# Mutating an antibody Fv against a Rhizobium MarR regulator

The target is a MarR-family DNA-binding transcriptional regulator from Rhizobium.

Target sequence: MKPAFRLDRWVPYRMFLVASSTAELLASYYGPRYGLSQASWRILAIAGSRPGLSSKEICHAGALDQFAVSRGIAQLVSLGFARRNAGAGDRRFSAIELTPEGYKVLEEIVSIGQAMEARILESLSVREREALHAMLDRIEDACAGAVARGWQAVVADIKSGI

Starting Fv: VH: QVQLQQPGAELVMPGASVKLSCKASGYTFTSYIMHWVKQRPGEGLEWIGEINPRFDKINDNQKFKGKATLTVDKSSSTAYMQLSSLTSEDSAVYYCARDRNRSFFFDAMAYWGQGTSVTVSS VL: DIQMTQSPSSLSASLGGKVTITCKASQDIYKYLAWYQHKPGKGPRLLIHYASYLHPGIPSRFSGSGSGRDYSFSISNLEPVDIATYYCLQTLRGSTFGAGTKLELK

The two are predicted to dock like this:
């Protein structure tokens, strides 16, 4: 007989809890200081790594719906951290770039995020941190492939042994 | 295991074109940006450009505009670079390289092909 | 376009010693800078990304620092396997390599 499902031993849920806790910790720094929501922070970071991204690309990269991206970009523009690229000619497909102030804010938040990461991971050895990255790389690739194939294809060759 | 497979050598005539290939394996091809890099004999590395296979978006070095054309074939997980109007200045080793990961904070090229040596005769 | 000025163009140093290489960007690149090792007959090897993050598997005797336009890279406790050419790369807007620094042992 198969034992009952336990969320506290289900890897996707445990990863979600860790990610949520660390995201809330960093947000407690940047929210009061810069007026950023978690969505606006993610958009800031994405746009900083690749200048000139469209709203569609930001939706995909940030796993954010179009409404959240639209509001977040508007907030960043209002705060002076981003601008829409007017050179595209089609207002519906404007590219997003950070301003110099936006890059300064990004750098400050990343600095704090790096310090927080160092504290959170301090009980892990260098070898353990490397192994964690390797495991996350494999899981990430498997997730991307599974999402592209759809759930029926992913489970089709798994025999039930329950 | 990420692998980028390039032909070892290409011998071409001046004025012709060549299409260099980079076959990717061991990862989801459309999830990562692919770069191309040039190194002439005795010289340093020079970035040619990048292509995002998911959005078919190219960002290239202005110096190579009109010389290099970047494309992908998603069905074969292969990136291509076509070099046109070849001269002796195009004789070089050409590398393909993939982004380290999908991290939007820390972009670097971490996985490299062995390079294709292009020789323009004469 | 962002230009990268890398110095020195060559270095000679003793085993067990320390060397430092610098790169200066033509504008602020907000720590979007990587360091590479390149040996003849091989593809480049990523050492450091985002100015100071050590890539997995790279020994801790390699280090990087900097901000704004000014970045530096150091190797301590030099070993024979460290003989190579080293490059910085800005990744803020497109990518631009520095001219390279050839490291030789005395």
């Amino acid at each position: 007989m198969k034992p009952a499902f336990r969320l506290d031993r289900w890897v996707p849920y445990r990863m979600f809890l860790v990610a949520s806790s660390t995201a809330e910790l960093l947000a407690s720094y940047y929210g009061p200081r810069y007026g950023l929501s978690q969505a606006s922070w993610r958009i800031l970071a994405i746009a900083g790594s690749r200048p000139g991204l469209s709203s569609k690309e930001i939706c995909h990269a940030g796993a954010l719906d179009q409404f959240a991206v639209s509001r977040g970009i508007a907030q960043l523009v209002s705060l002076g951290f981003a601008r829409r690229n007017a050179g595209a000619g089609d207002r519906r497909f404007s590219a997003i770039e950070l301003t110099p102030e936006g890059y300064k804010v990004l750098e400050e938040i990343v600095s704090i995020g790096q310090a927080m990461e160092a504290r959170i991971l301090e009980s892990l050895s260098v070898r353990e941190r490397e192994a964690l990255h390797a495991m996350l790389d494999r899981i990430e690739d498997a997730c991307a492939g599974a999402v592209a194939r759809g759930w029926q294809a992913v489970v089709a060759d798994i025999k039930s042994g329950i | 295991q990420v692998q980028l497979q390039q032909p070892g050598a290409e011998l071409v005539m001046p004025g012709a074109s060549v299409k260099l290939s980079c076959k990717a394996s061991g990862y989801t091809f459309t999830s990562y940006i692919m770069h191309w890099v040039k190194q002439r004999p005795g010289e340093g590395l020079e970035w040619i450009g990048e292509i995002n296979p998911r959005f078919d978006k190219i960002n290239d070095n202005q110096k190579f505009k009109g010389k290099a054309t970047l494309t992908v074939d998603k069905s074969s997980s292969t990136a291509y670079m076509q070099l046109s109007s070849l001269t002796s200045e195009d004789s070089a080793v050409y590398y393909c390289a993939r982004d380290r990961n999908r991290s939007f904070f820390f972009d670097a090229m971490a996985y490299w092909g062995q390079g294709t040596s292009v020789t323009v005769s004469s | 376009d962002i230009q990268m000025t890398q110095s020195p163009s060559s270095l000679s140093a003793s085993l067990g010693g320390k060397v430092t290489i610098t790169c200066k960007a033509s504008q602020d690149i907000y720590k979007y800078l990587a360091w590479y090792q390149h040996k003849p007959g091989k593809g480049p090897r990523l050492l450091i990304h985002y100015a100071s993050y050590l890539h997995p598997g790279i020994p801790s005797r390699f280090s990087g620092s900097g901000s704004g336009r000014d970045y530096s890279f150091s190797i301590s406790n030099l070993e024979p396997v460290d003989i190579a050419t080293y490059y910085c790369l800005q990744t803020l807007r497109g990518s631009t390599f520095g001219a390279g620094t050839k490291l030789e042992l005395k």

The site is mostly helical and includes a loop from R50 to L53. Target residues carry no prefix, while H: and L: mark the binder's heavy and light chains, each numbered sequentially. All structures and binding effects here are predicted, not measured.

Each variant is compared with the parent sequence, the best design so far. Mutations carry forward only where stated.

## H:F55H, H:F105L and L:Y50F

Q: H:F55 rests against K56, E57 and H60, H:F105 against A45 and V110, and L:Y50 against V110. Is complex formation favoured or disfavoured by F to H at position H:55, F to L at H:105 and Y to F at L:50?

A: Strongly disfavoured, in the prediction. No reliable pose emerges, so contacts cannot explain the loss.

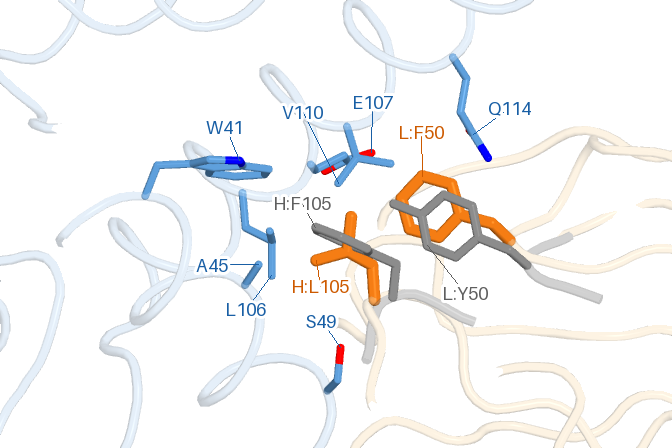
H:F105L and L:Y50F near A45 and V110, with old side chains gray, new ones orange and target residues blue. The close-ups each come from a single predicted structure, whose polar contacts are dashed; the discussion ignores those that don't recur across predictions.

## H:T28R and L:R93K

Q: H:T28 grazes D141 and A144, and L:R93 salt-bridges E97. Do T to R at position H:28 and R to K at L:93 improve binding?

A: No, they are predicted to be roughly neutral. The lysine keeps the E97 bridge and the arginine adds one to D141, perhaps repaying only its desolvation cost.

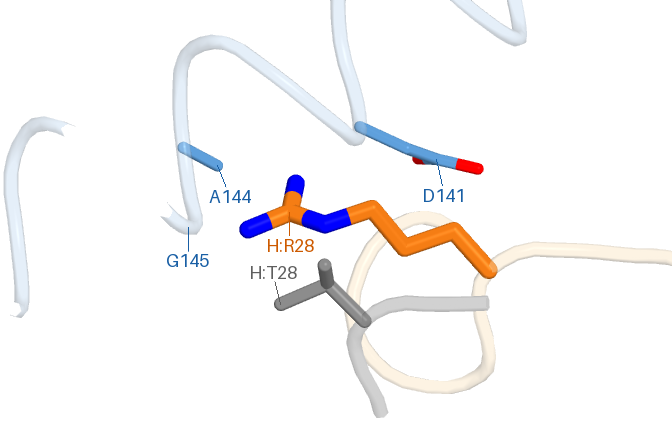
H:T28R near D141 and A144.

## H:K57S

Q: Consider K to S at position H:57, whose CDR-H2 lysine salt-bridges E57 and hydrogen-bonds the G52 backbone. Does it raise, lower or preserve binding?

A: It lowers predicted binding. Serine makes only a hydrogen bond to E57, and light-chain packing on E107 and V110 loosens. The lost charge pairing probably matters.

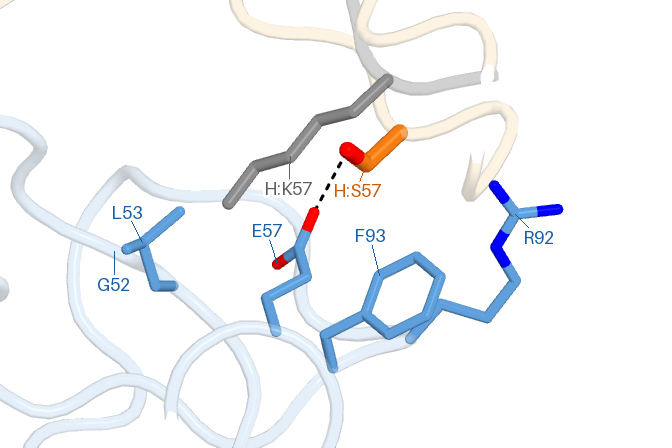
H:K57S near G52 and E57.

## H:G26K and L:K31N

Q: H:G26 skims D141, while L:K31 packs and pairs with E107. Tell me if G to K at position H:26 with K to N at L:31 compromises binding.

A: Yes, modelled binding is compromised. Neither new residue holds a contact. Although L:Y30 now reaches E107, the missing salt bridge is the likely cause.

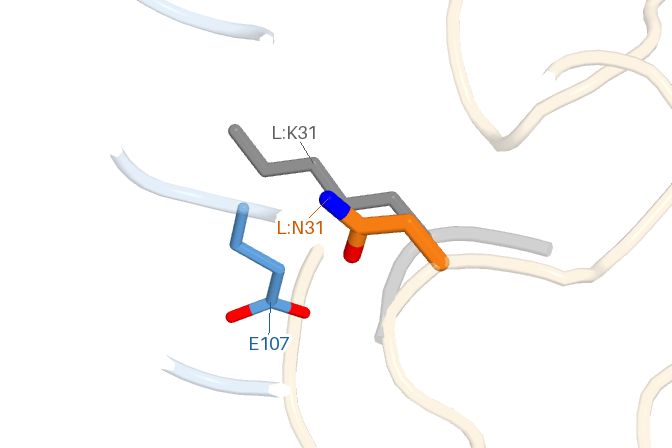
L:K31N near E107.

## H:S31G, H:E50D and L:Y50S

Q: H:S31 brushes A144, H:E50 salt-bridges R50, and L:Y50 covers V110. Is binding lower or higher after S to G at position H:31, E to D at H:50 and Y to S at L:50?

A: Much lower, by prediction. All three lose touch, presumably being too short. H:F105 gains S49, but L:K31 releases E107 and L:Y53 leaves Q114. No single mutation can be blamed.

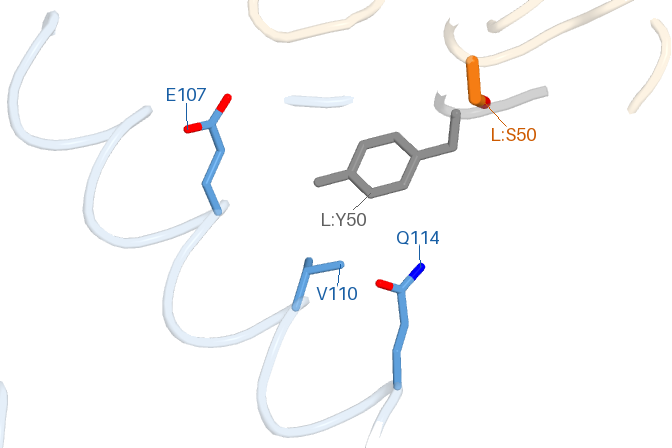
L:Y50S near E107, V110 and Q114.

## H:D107S

Q: In CDR-H3, H:D107 salt-bridges R50. Is complex formation favoured or disfavoured by D to S at position H:107?

A: Favoured in the model, and this variant becomes the parent sequence. Serine hydrogen-bonds R50, and the H:F106 backbone gains a bond to S49. With H:E50 and H:D99 already pairing with R50, a third acid may bring more repulsion than benefit.

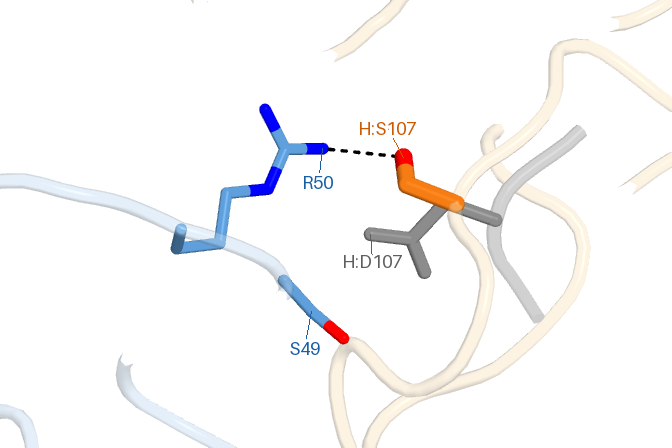
H:D107S near S49 and R50.

## H:I33S, L:Y53T and L:L92N

Q: H:I33 lies against R50, L:Y53 packs and hydrogen-bonds with Q114, and L:L92 meets Y103. Do I to S at position H:33, Y to T at L:53 and L to N at L:92 improve binding?

A: No, the computed effect is roughly neutral. Serine and threonine scarcely reach their partners, while asparagine hydrogen-bonds Y103, possibly compensating.

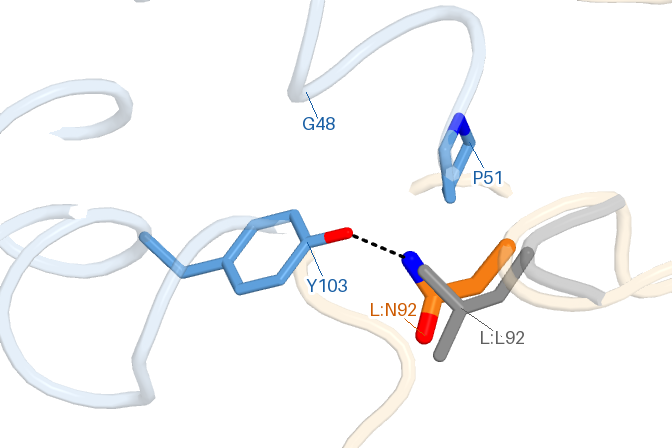
L:L92N near P51 and Y103.

## L:Y32M and L:R93Y

Q: Consider Y to M at position L:32 and R to Y at L:93. L:Y32 contacts G48, S49 and Y103 and hydrogen-bonds the G48 backbone, while L:R93 bridges to E97 but sits near R83. Is binding raised, lowered or preserved?

A: Predicted binding rises, and both mutations join the parent sequence. Methionine rests on S49, while L:Y93 and L:L92 settle against P51. Covering the proline and relieving repulsion from R83 may both help.

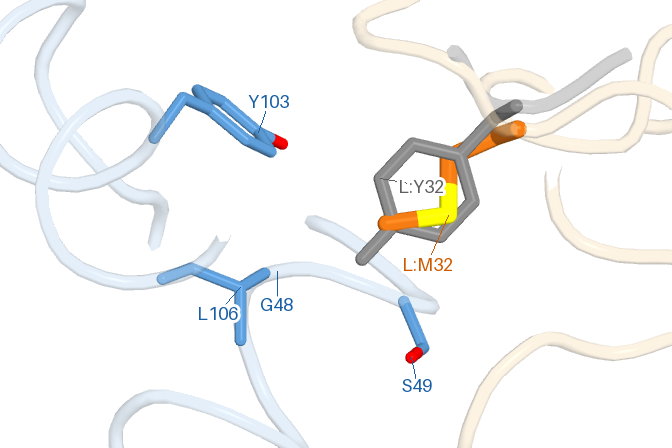
L:Y32M near G48, S49 and Y103.

## H:R54Q, H:F105A and H:S107N

Q: H:R54 packs and hydrogen-bonds with H60, H:F105 now touches A45 and I46, and H:S107 bonds to R50. Tell me if R to Q at position H:54, F to A at H:105 and S to N at H:107 compromise binding.

A: They don't; they strengthen predicted binding, and all three are kept. Glutamine and alanine retain the packing, while asparagine has no lasting contact. H:F104 gains I46, and H:F106 gains A45 and L106. The small alanine may let its aromatic neighbours settle, though no variant isolates it.

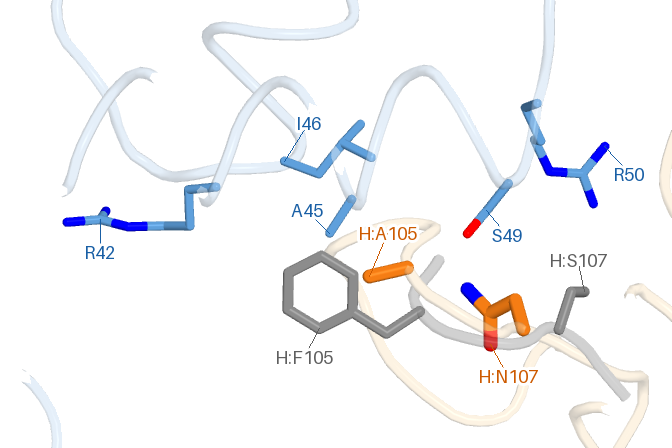
H:F105A and H:S107N near A45, I46 and R50.

## L:L92Y

Q: In CDR-L3, L:L92 leans on P51. Is binding lower or higher after L to Y at position L:92?

A: Lower, as modelled. Tyrosine keeps P51 and adds Y103, so the contacts do not explain the decline.

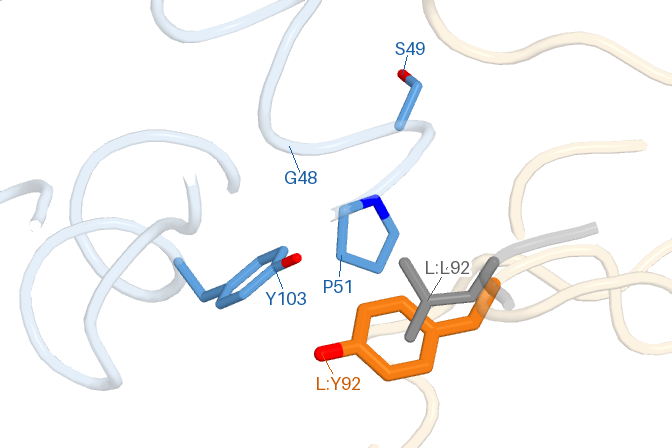
L:L92Y near P51 and Y103.

## H:S31T and L:P56R

Q: H:S31 grazes H60, and L:P56 sits against H133. Is complex formation favoured or disfavoured by S to T at position H:31 and P to R at L:56?

A: Neither; predicted formation is essentially unaffected. Threonine still grazes H60. Arginine trades H133 for salt bridges to D137 and D141, perhaps too exposed to add much.

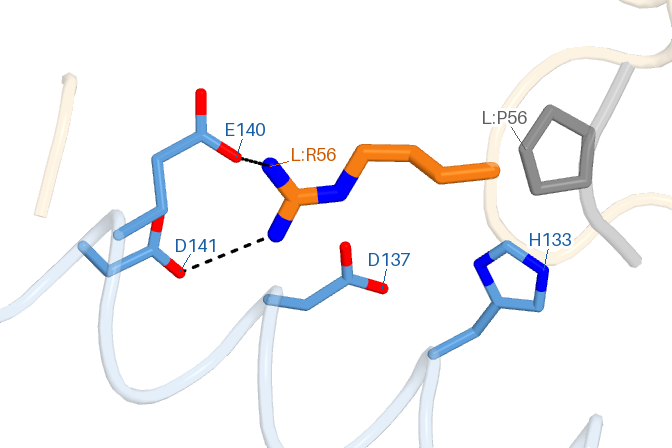
L:P56R near H133, D137 and D141.

## H:D99G and H:F106A

Q: H:D99 salt-bridges R50, while H:F106 covers A45, L106 and V110 and bonds to S49 through its backbone. Do D to G at position H:99 and F to A at H:106 improve binding?

A: No, they make predicted binding far worse. Glycine holds no contact, alanine meets only R50, and neighbouring packing erodes. Losing both a charge partner and a hydrophobic anchor probably unseats CDR-H3.

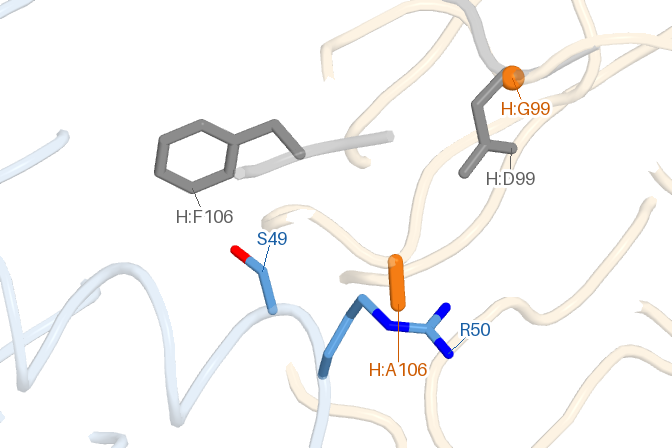
H:D99G and H:F106A near S49 and R50, with the old binder laid onto the new pose.

## H:F55N, H:K57R and L:Y50H

Q: Consider F to N at position H:55, K to R at H:57 and Y to H at L:50. The old residues respectively cover K56, E57 and H60, pair with E57, and touch V110. Is binding raised, lowered or preserved?

A: Computed binding falls sharply. Arginine keeps the salt bridge, but asparagine hardly reaches E57, histidine leaves V110, and CDR-H3 loses packing. The two lost large rings are the likelier cause.

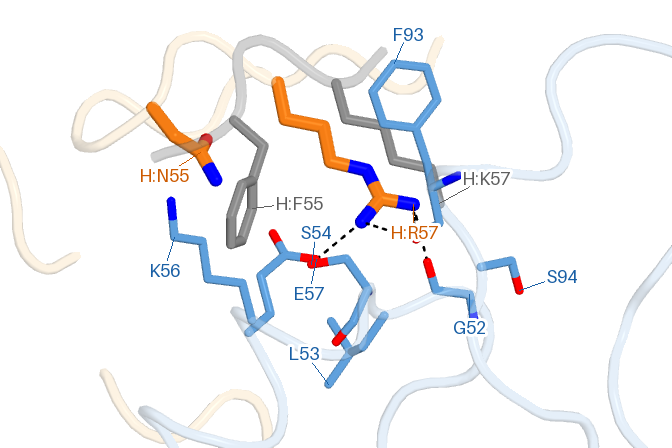
H:F55N and H:K57R near K56 and E57.

## H:S31L

Q: In CDR-H1, H:S31 only brushes H60. Tell me if S to L at position H:31 compromises binding.

A: No, predicted binding is intact, although L:Y53 loses its Q114 hydrogen bond. Leucine also just brushes H60, suggesting a peripheral position.

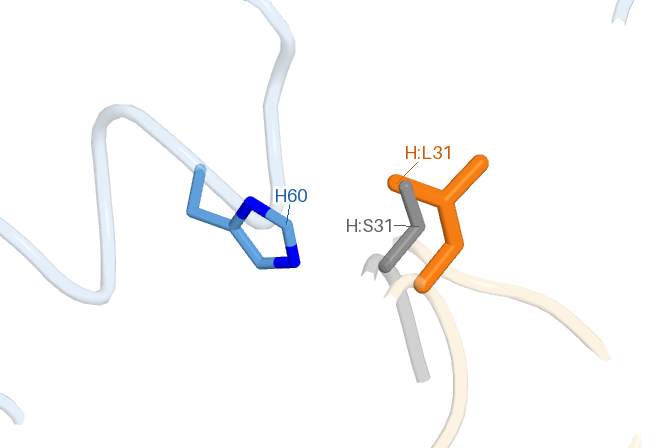
H:S31L near H60.

## L:Y53M

Q: In CDR-L2, L:Y53 contacts V110 and Q114, hydrogen-bonding the latter. Is binding lower or higher after Y to M at position L:53?

A: Neither; it is predicted to be essentially the same. Methionine keeps only the Q114 packing, so the ring and hydroxyl appear dispensable.

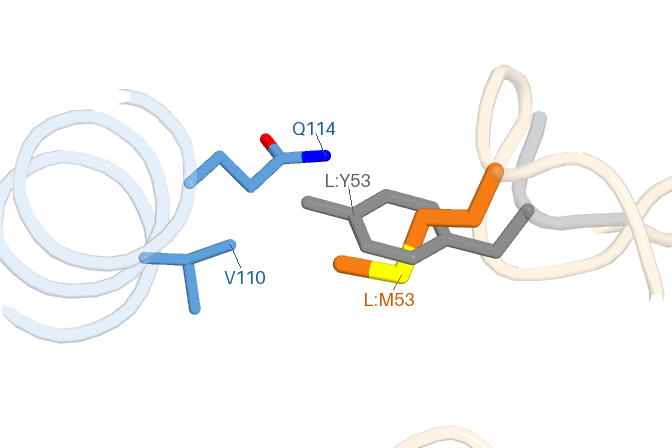
L:Y53M near V110 and Q114.

## H:K57D and L:Y50W

Q: H:K57 pairs with E57, and L:Y50 rests on V110. Is complex formation favoured or disfavoured by K to D at position H:57 and Y to W at L:50?

A: Disfavoured in the model. Aspartate bridges to R91 but faces the like-charged E57. Tryptophan covers E107 and V110, while L:Y53 loses V110. Repulsion is a plausible cause, though the bulkier ring may contribute.

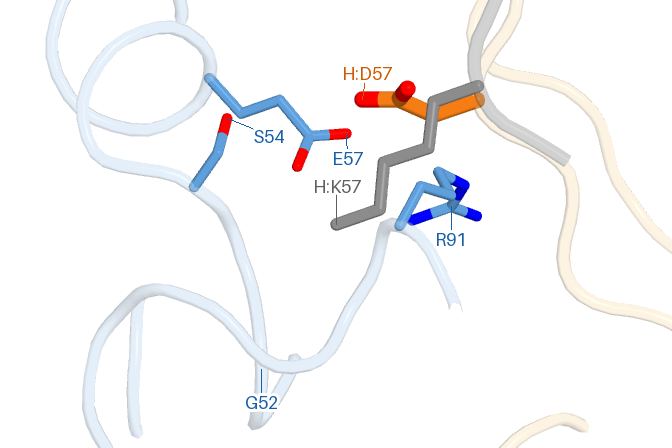
H:K57D near E57 and R91.

## H:S31L and H:S103H

Q: H:S31 skims H60, and H:S103 skims I46 and A61. Do S to L at position H:31 and S to H at H:103 improve binding?

A: No, the predicted effect is roughly neutral. Both contacts stay marginal, so the added bulk probably buries little.

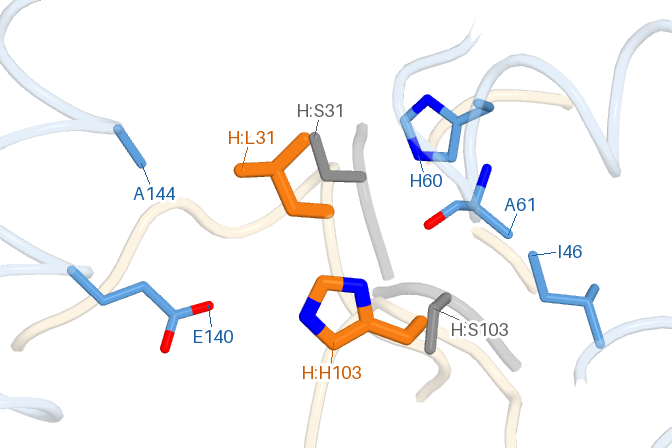
H:S31L and H:S103H near I46, H60 and A61.

## What the target wants

The best design combines H:R54Q, H:F105A, H:D107N, L:Y32M and L:R93Y. It is predicted to bind far better than the start, with a confidently modelled interface.

Final Fv: VH: QVQLQQPGAELVMPGASVKLSCKASGYTFTSYIMHWVKQRPGEGLEWIGEINPQFDKINDNQKFKGKATLTVDKSSSTAYMQLSSLTSEDSAVYYCARDRNRSFAFNAMAYWGQGTSVTVSS VL: DIQMTQSPSSLSASLGGKVTITCKASQDIYKMLAWYQHKPGKGPRLLIHYASYLHPGIPSRFSGSGSGRDYSFSISNLEPVDIATYYCLQTLYGSTFGAGTKLELK

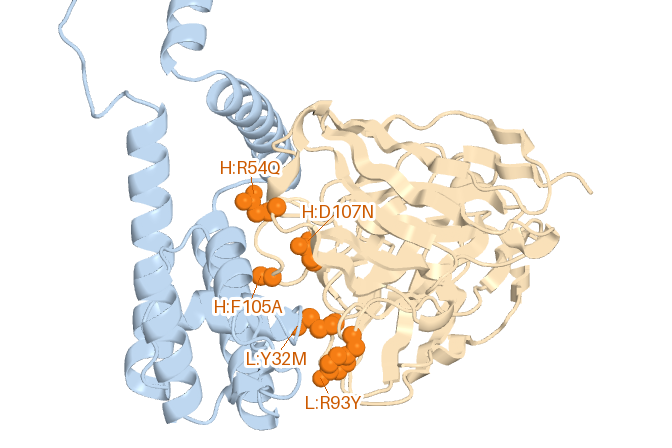
The final complex, with the target pale blue, the binder pale orange and side chains that differ from the start as orange spheres.

The predictions favour aromatic packing: H:F104 against I46, R50, L53 and A61, H:F106 against A45, L106 and V110, H:F55 across K56, E57 and H60, and L:Y50 on V110. They also favour a small H:105, methionine at L:32, and L:L92 with L:Y93 over P51, though most of this evidence comes from combined mutations.

For charge, they favour acids at H:50 and H:99 around R50, a neutral H:107, and lysines at H:57 and L:31 facing E57 and E107. Extra salt bridges near D141 and changes at H:31 or L:53 offer little. They disfavour removing the central charge pairs, shrinking the aromatic anchors, placing an acid beside E57, or putting tyrosine at L:92.